# A nanobody against a gammaproteobacterial transcriptional regulator

A glutamate sits in a loop between two helices of the target, a transcriptional regulator from Gammaproteobacteria, and the starting nanobody gathers side chains and backbone around it. All structures and outcomes here are computed, so each statement about binding is a prediction rather than a measurement.

Target sequence: MELNPAFAEALRELRIRKGKTQDQFASVMSREYVSMLEHGKKSPTLEKVDGLASVLGVHAVSLMVSCYMKKEGIESLSEMFALVERDLTSAR

Starting nanobody: QVQLQESGGGLVQAGGSLRLSCAASERTPRGILTGWFRQGPGKEREFAAAITARSGRTYYADSVKGRFTISRDNDKNTVYLQMNSLKPDDTAVYYCAAAFVFFDSEVHLGSIYDYWGQGTQVTVSS

Modelled complex:
Amino acid sequence: MELNPAFAEALRELRIRKGKTQDQFASVMSREYVSMLEHGKKSPTLEKVDGLASVLGVHAVSLMVSCYMKKEGIESLSEMFALVERDLTSAR
Amino acid sequence: QVQLQESGGGLVQAGGSLRLSCAASERTPRGILTGWFRQGPGKEREFAAAITARSGRTYYADSVKGRFTISRDNDKNTVYLQMNSLKPDDTAVYYCAAAFVFFDSEVHLGSIYDYWGQGTQVTVSS
Repeated sequence: MELNPAFAEALRELRIRKGKTQDQFASVMSREYVSMLEHGKKSPTLEKVDGLASVLGVHAVSLMVSCYMKKEGIESLSEMFALVERDLTSAR
Repeated sequence: QVQLQESGGGLVQAGGSLRLSCAASERTPRGILTGWFRQGPGKEREFAAAITARSGRTYYADSVKGRFTISRDNDKNTVYLQMNSLKPDDTAVYYCAAAFVFFDSEVHLGSIYDYWGQGTQVTVSS
């Protein structure tokens, strides 16, 4: 899956699970911009990811983990965290 | 909201077979893991089986291993539980459940599942 569609799915999934509407992000960005993100039409900046995560009540890293799990086809947190641990603790 | 609907329950003689189905009735994002749980008379709800949505990796409780087979049909967005060699001890209400995120070691824990079906009764007579 490409990155923009993966972010779109991750954002939509978390928003629905948290019971949020697109309008409830008005403090950080327009409803139209949230809609474009959820249709894979935009790539958010890191600052926009922080804003979205704040409204969702999650850490920004959690939103990005969900995004990259979908992008890479990783199904379990066990697999994702093994990858992160390997990369961050490698002696190279 | 996602709704899960079980079907295929009923009365069957010991040694018989049934196939349960679990279908999502909403087009909202579905879970990455679908599990089956069961609750027998006077017993606590227990894990039976689970399957992942993409790779089809399966997990089974020891009590059903070799007799039950979990499978999926991606075109129908439906998960099946094929139950063979049924015993009276398999009598229970069977629930399907779905999770959006999981650790492999926790698939047997009902607490990780976000959505639950209403349940379908399976009765195995001697």

Residues are numbered sequentially along each chain, without an antibody numbering scheme. The glutamate is target E75, in the loop spanning G73 to S76. The site also includes helical residues R12, E13, I16 and R17, then S66, M69 and K70 before the loop, and L77, S78 and F81 after it. Substitutions are always in the nanobody, and each design builds on the best design so far.

## I32R/V101F

Nanobody I32, in CDR1, rests against target E75, while V101, in CDR3, touches L77. With both substitutions, predicted engagement with the target intensifies, and the pair is carried forward.

R32 keeps the E75 contact and reaches M69, though it comes near the like charge of K70. F101 spreads across target R17, S66, M69 and L77, and nanobody D104 gains a hydrogen bond to S76. The larger side chains probably cover surface that was left open, but their contributions cannot be separated.

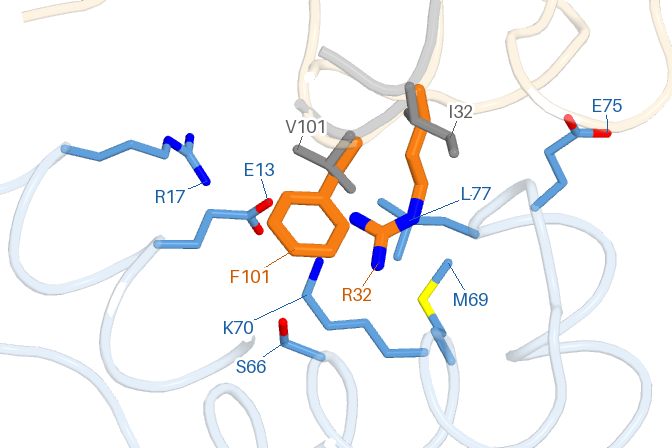
I32R/V101F near target E13, R17, S66, M69, K70, E75 and L77, with old side chains gray, new ones orange and target residues blue. The close-ups each come from a single predicted structure, whose polar contacts are dashed; the text follows the consensus of the predictions, so the two can differ.

## R27N/F102I

R27, in CDR1, grazes target R12. F102, in CDR3, lies against target E75 and S76 and forms a backbone-to-backbone hydrogen bond with L77. Given these substitutions, the design is expected to fall far short of the best design so far in binding.

It has no reliable modelled placement. F102 had more contact to lose, making its replacement the likelier cause.

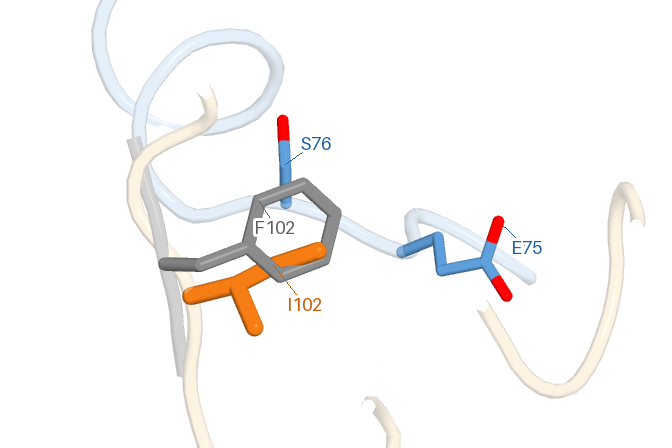
F102I beside target E75 and S76.

## R57D/F101I

R57, in CDR2, now only brushes target E75, while F101 covers R17, S66, M69 and L77. Predicted affinity falls sharply with this pair.

The model cannot settle on a binding position. Isoleucine lacks the ring's reach, and aspartate adds negative charge near an acidic residue, so either could be responsible.

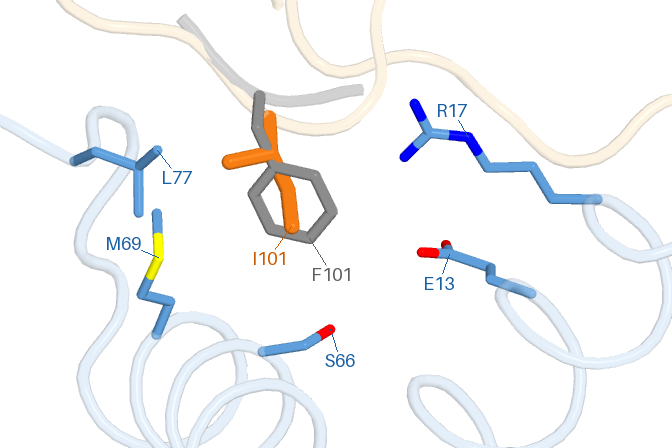
F101I with target E13, R17, S66, M69 and L77.

## D114E

D114, in CDR3, forms a salt bridge with target R17. The D114E design's engagement is predicted to strengthen, and it becomes the best design so far.

E114 makes the same bridge. Its extra methylene may let the carboxylate meet the arginine with less strain.

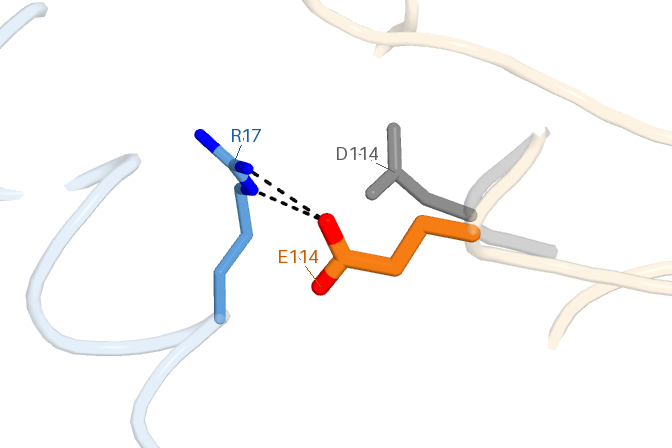
D114E beside target R17.

## F101Y

Nanobody F101 lies across target R17, S66, M69 and L77. Given F101Y, the design is expected to roughly equal the best design so far in binding, so phenylalanine stays.

Y101 keeps S66, M69 and L77 and hydrogen-bonds to E13 and S66. It loses R17, and nanobody R54 stops packing against E75. The new bonds may only repay these losses and the cost of stripping water from the hydroxyl.

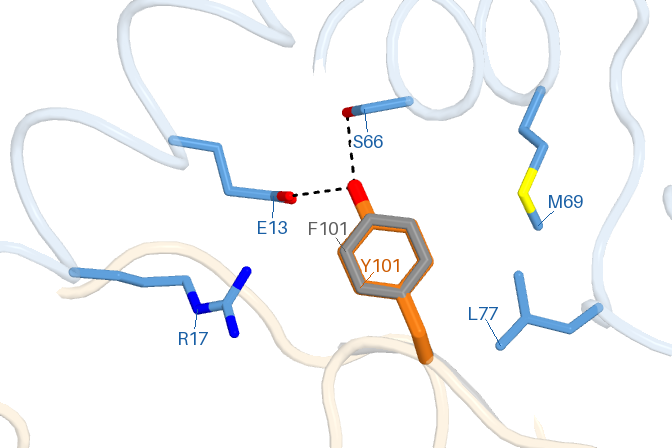
F101Y among target E13, R17, S66, M69 and L77.

## T28R/A53W

T28, in CDR1, has no stable target contact, and A53, in CDR2, skims target E75. Predicted affinity rises, and both substitutions are kept.

R28 only brushes I16, and W53 still only skims E75. Elsewhere, nanobody R32 gains a salt bridge with target E13 and P29 settles against E13, while F101 loses R17. The benefit may be indirect, through a shift in how the loops sit, and neither substitution can be credited alone.

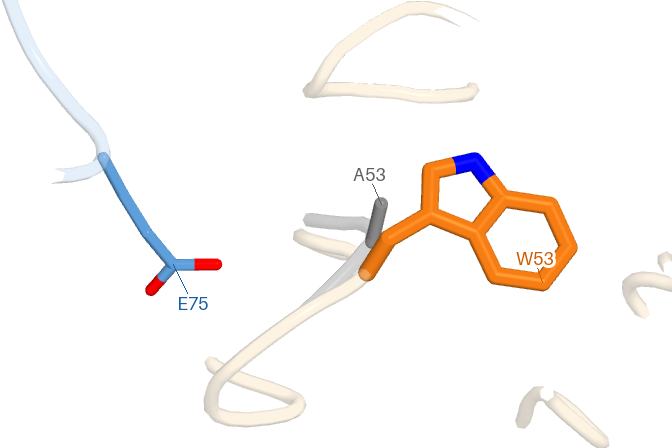
A53W near target E75.

## F100Y/Y115H

In CDR3, F100 lies against target E13 and R17, and Y115 lightly touches R17. Modelled engagement holds about steady, and neither substitution is adopted.

Y100 keeps the same partners, H115 makes no lasting contact, and nanobody F101 regains R17. Preserving the ring at 100 seems sufficient here, and Y115 appears to contribute little.

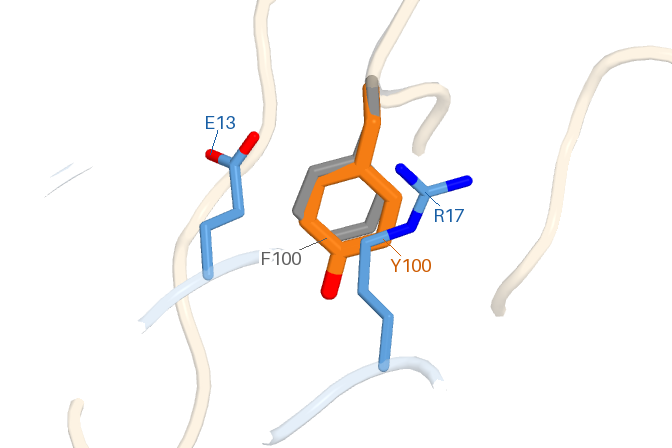
F100Y against target E13 and R17.

## R28Y/E114T

Nanobody R28 grazes target I16, and E114 forms the salt bridge with R17. With this pair, the design is expected to bind less well than the best design so far.

Y28 grazes I16 much as arginine did, but short, uncharged T114 hardly reaches R17. The lost salt bridge is the likelier explanation.

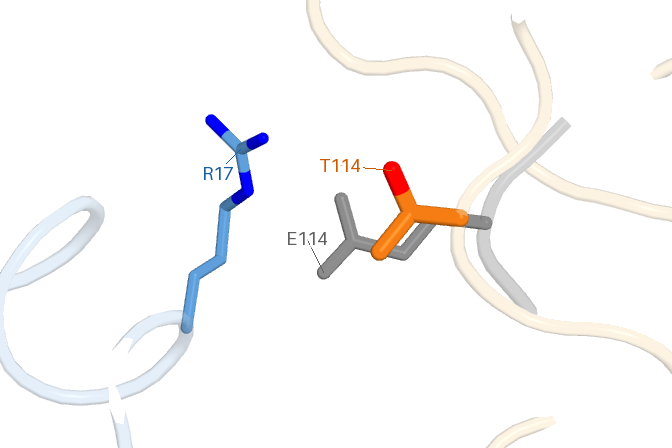
E114T beside target R17.

## T52D/R54P

In CDR2, T52 touches and hydrogen-bonds to target E75. R54 lies against G73 and E75 and bonds to E75 through its backbone. Predicted affinity drops steeply.

No dependable complex emerges. Aspartate would put a negative charge beside E75, while proline has no backbone NH to donate and constrains the loop. Either could disrupt the grip on this glutamate.

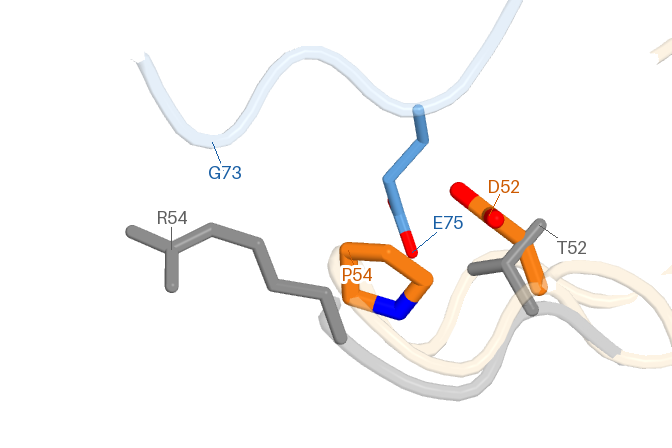
T52D/R54P near target G73 and E75, with the variant laid onto the earlier design's pose.

## F100Y/F102V

Nanobody F100 contacts target E13 and R17, while F102 covers E75 and S76 and bonds to the L77 backbone. Engagement is predicted to fade greatly.

Y100 keeps its contacts and F101 regains R17. V102 retains S76 and the backbone bond but loses E75. Nanobody T52 also stops packing against E75, and D104 loses its bond to S76. Since F100Y was tolerated earlier, F102V is the probable cause, suggesting that the backbone bond cannot make up for the missing ring.

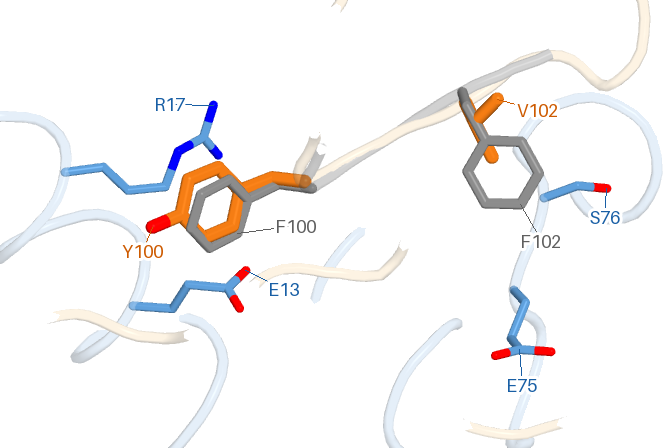
F100Y/F102V with target E13, R17, E75 and S76.

## T52N/F102N

Nanobody T52 and F102 both touch target E75, with T52 supplying a hydrogen bond and F102 extending over S76. Given two asparagines, expected binding is far below that of the best design so far.

The nanobody cannot be placed with confidence. Asparagine can hydrogen-bond, but it may not match threonine's geometry, and it offers little of phenylalanine's surface.

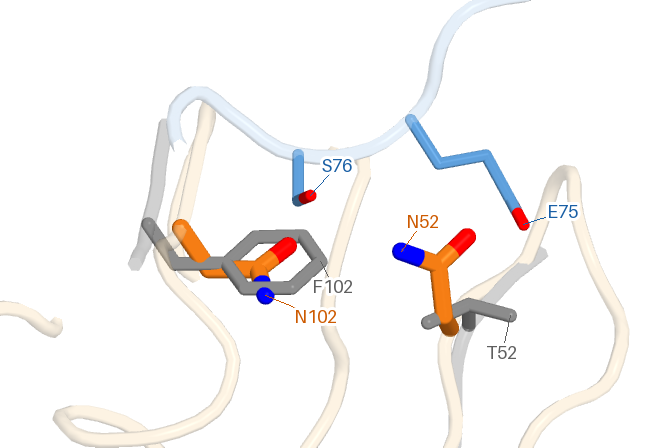
T52N/F102N near target E75 and S76, with the variant laid onto the earlier design's pose.

## R32Y/F102I

Nanobody R32 bridges to target E13 and touches M69 and E75, near K70. F102 lies along E75 and S76. Predicted affinity falls by a wide margin.

Again the binding position is unresolved. Tyrosine removes the repulsion with K70 but cannot form the salt bridge. Every replacement of F102 has come with a large predicted loss, which points to that ring, although it is never changed alone.

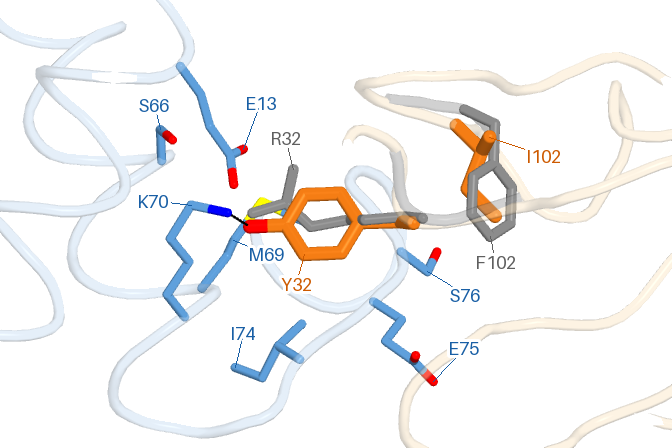
R32Y/F102I with target E13, S66, M69, K70, I74, E75 and S76.

## E114D

Nanobody E114 pairs with target R17, and this substitution restores the starting residue. Modelled engagement weakens, so glutamate stays.

D114 still forms the salt bridge. The contacts alone do not explain the difference, but comparisons in both directions favor the longer side chain, plausibly for its reach.

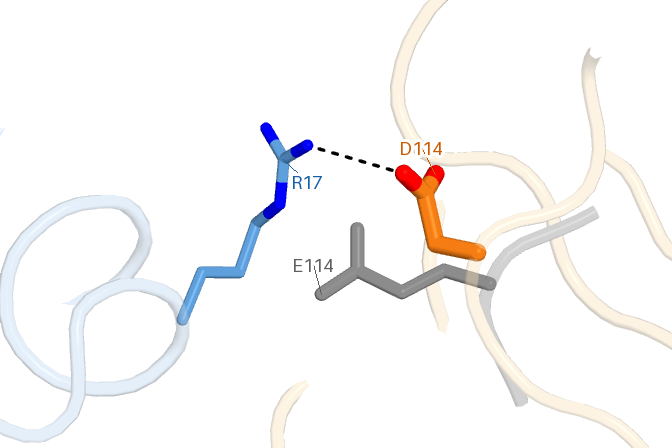
E114D beside target R17.

## S55M

S55, in CDR2, hydrogen-bonds to target E75 through both its backbone and its hydroxyl. Given S55M, binding is expected to about match the best design so far, which keeps serine.

M55 preserves the backbone bond and lays its side chain against E75. That packing seems to offset the lost hydroxyl.

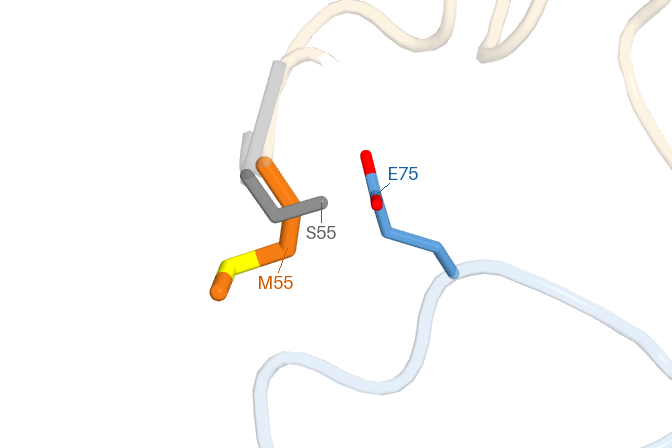
S55M beside target E75.

## R28S/F101L

Nanobody R28 brushes target I16, and F101 sits against S66, M69 and L77. Predicted affinity declines sharply.

S28 makes no steady contact, and L101 keeps M69 and L77 but loses S66. Nanobody Y115 gains contact with R17 and a hydrogen bond to its backbone, without rescuing the design. Leucine may fill the patch less well than a ring, though R28S could share the blame.

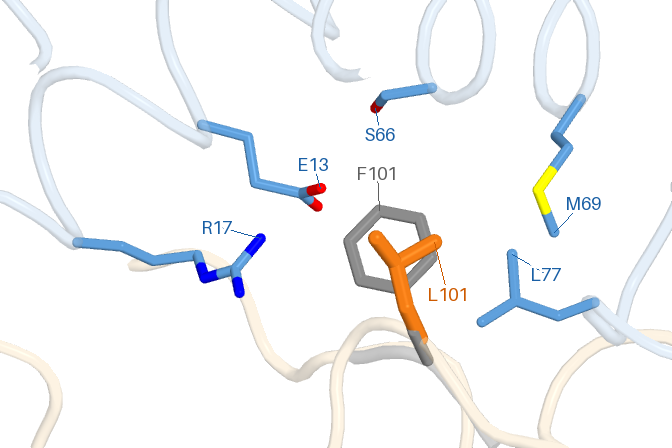
F101L among target E13, R17, S66, M69 and L77.

## P29Y

P29, in CDR1, nestles against target E13 and I16. The P29Y design's engagement is predicted to diminish.

Y29 finds no stable contact. The R32 salt bridge to target E13 and the D104 bond to S76 disappear, and nanobody R28 approaches the like charge of R12, although E114 adds packing against R17. Compact, rigid proline probably helps hold CDR1 in place.

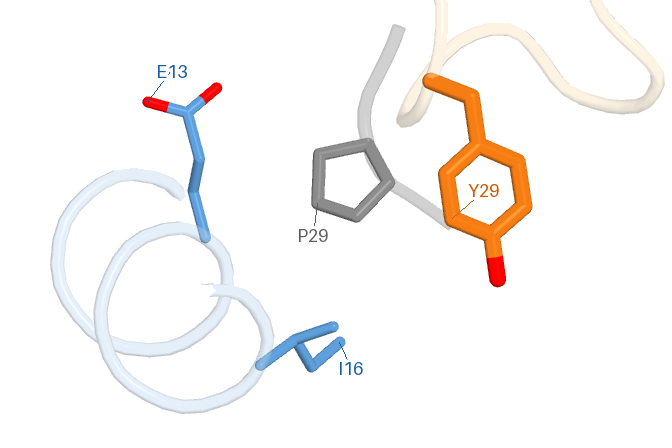
P29Y near target E13 and I16.

## F101N/D104E

F101 covers target S66, M69 and L77. D104, also in CDR3, hydrogen-bonds to S76 and, through its backbone, to S78. With this pair, the design is expected to trail the best design so far in binding.

E104 still bonds to both serines, but N101 keeps only L77, and nanobody R32 loses its bridge to E13. Reduced coverage at 101 is a likely cause. The contacts do not explain why this design loses less than R28S/F101L.

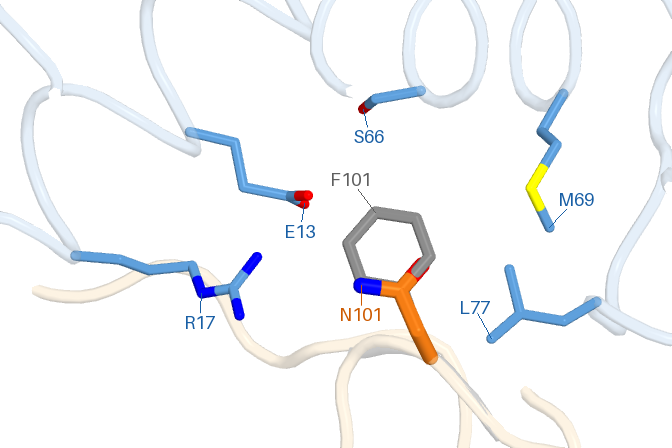
F101N among target E13, R17, S66, M69 and L77.

## R28F

Nanobody R28 makes only glancing contact with target I16. Predicted affinity stays about level with R28F, and arginine is retained.

F28 touches I16 just as lightly, so a positive charge seems unnecessary here. This also supports E114T as the source of the loss in R28Y/E114T.

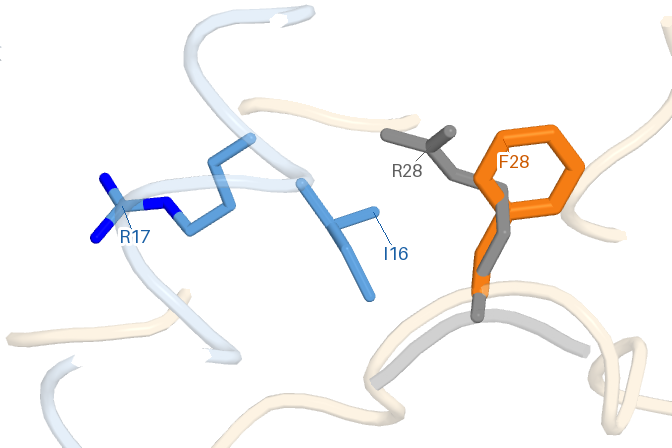
R28F near target I16 and R17.

## F100D/E114Q

Nanobody F100 rests against target E13 and R17, while E114 bridges to R17. Engagement is predicted to weaken.

D100 forms its own salt bridge with R17 but sits near the like charge of E13. Q114 touches R17 without a bridge, and F101 regains R17. Meanwhile nanobody P29 loses E13 and I16, and R32 loses its bridge to E13. Moving the negative charge to 100 may satisfy one target residue while repelling its neighbor.

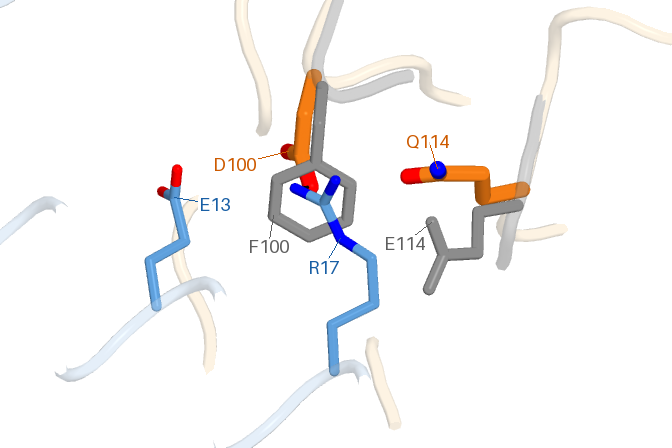
F100D/E114Q with target E13 and R17.

## What this target wants from a binder

The best design overall carries T28R/I32R/A53W/V101F/D114E. Its modelled interface is confident, and it is predicted to bind far better than the starting nanobody.

Final nanobody: QVQLQESGGGLVQAGGSLRLSCAASERRPRGRLTGWFRQGPGKEREFAAAITWRSGRTYYADSVKGRFTISRDNDKNTVYLQMNSLKPDDTAVYYCAAAFFFFDSEVHLGSIYEYWGQGTQVTVSS

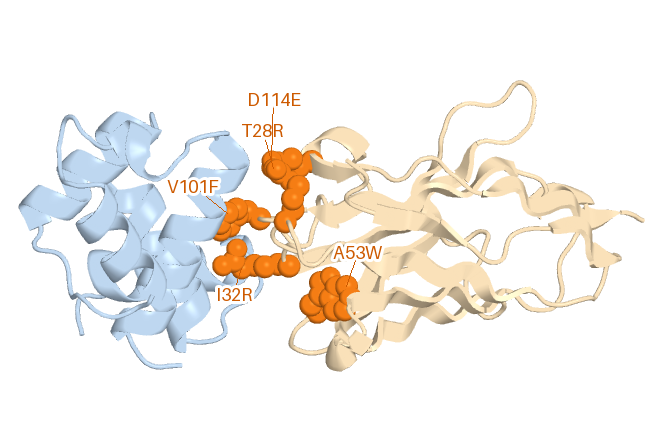
The whole final complex, with the target pale blue, the nanobody pale orange and side chains that differ from the start as orange spheres.

The predictions favor an aromatic stretch in CDR3. Nanobody F102 covers target E75 and S76 while bonding to the L77 backbone, and it appears especially hard to replace. Position 101 suits phenylalanine or tyrosine over S66, M69 and L77, and position 100 accepts either against E13 and R17. F103 contacts L77, S78 and F81 but is never varied, and D104 bonds to S76 and S78.

Around target E75, the predictions favor keeping the hydrogen bonds from nanobody T52 and the backbones of 54 and 55, with serine or methionine acceptable at 55. On the helix bearing E13, I16 and R17, they favor proline at nanobody position 29, arginine at 32 to pair with E13, and glutamate rather than aspartate at 114 to pair with R17. Position 28 accepts arginine or phenylalanine, and the separate value of W53 is unresolved.

The predictions argue against smaller side chains at 101 or 102, tyrosine at 29, and loss of the charge at 114. They also discourage acidic residues beside target E13 or E75 and proline at 54. Apart from P29Y, these warnings rest on paired substitutions, so the blame assigned to any one position remains an inference.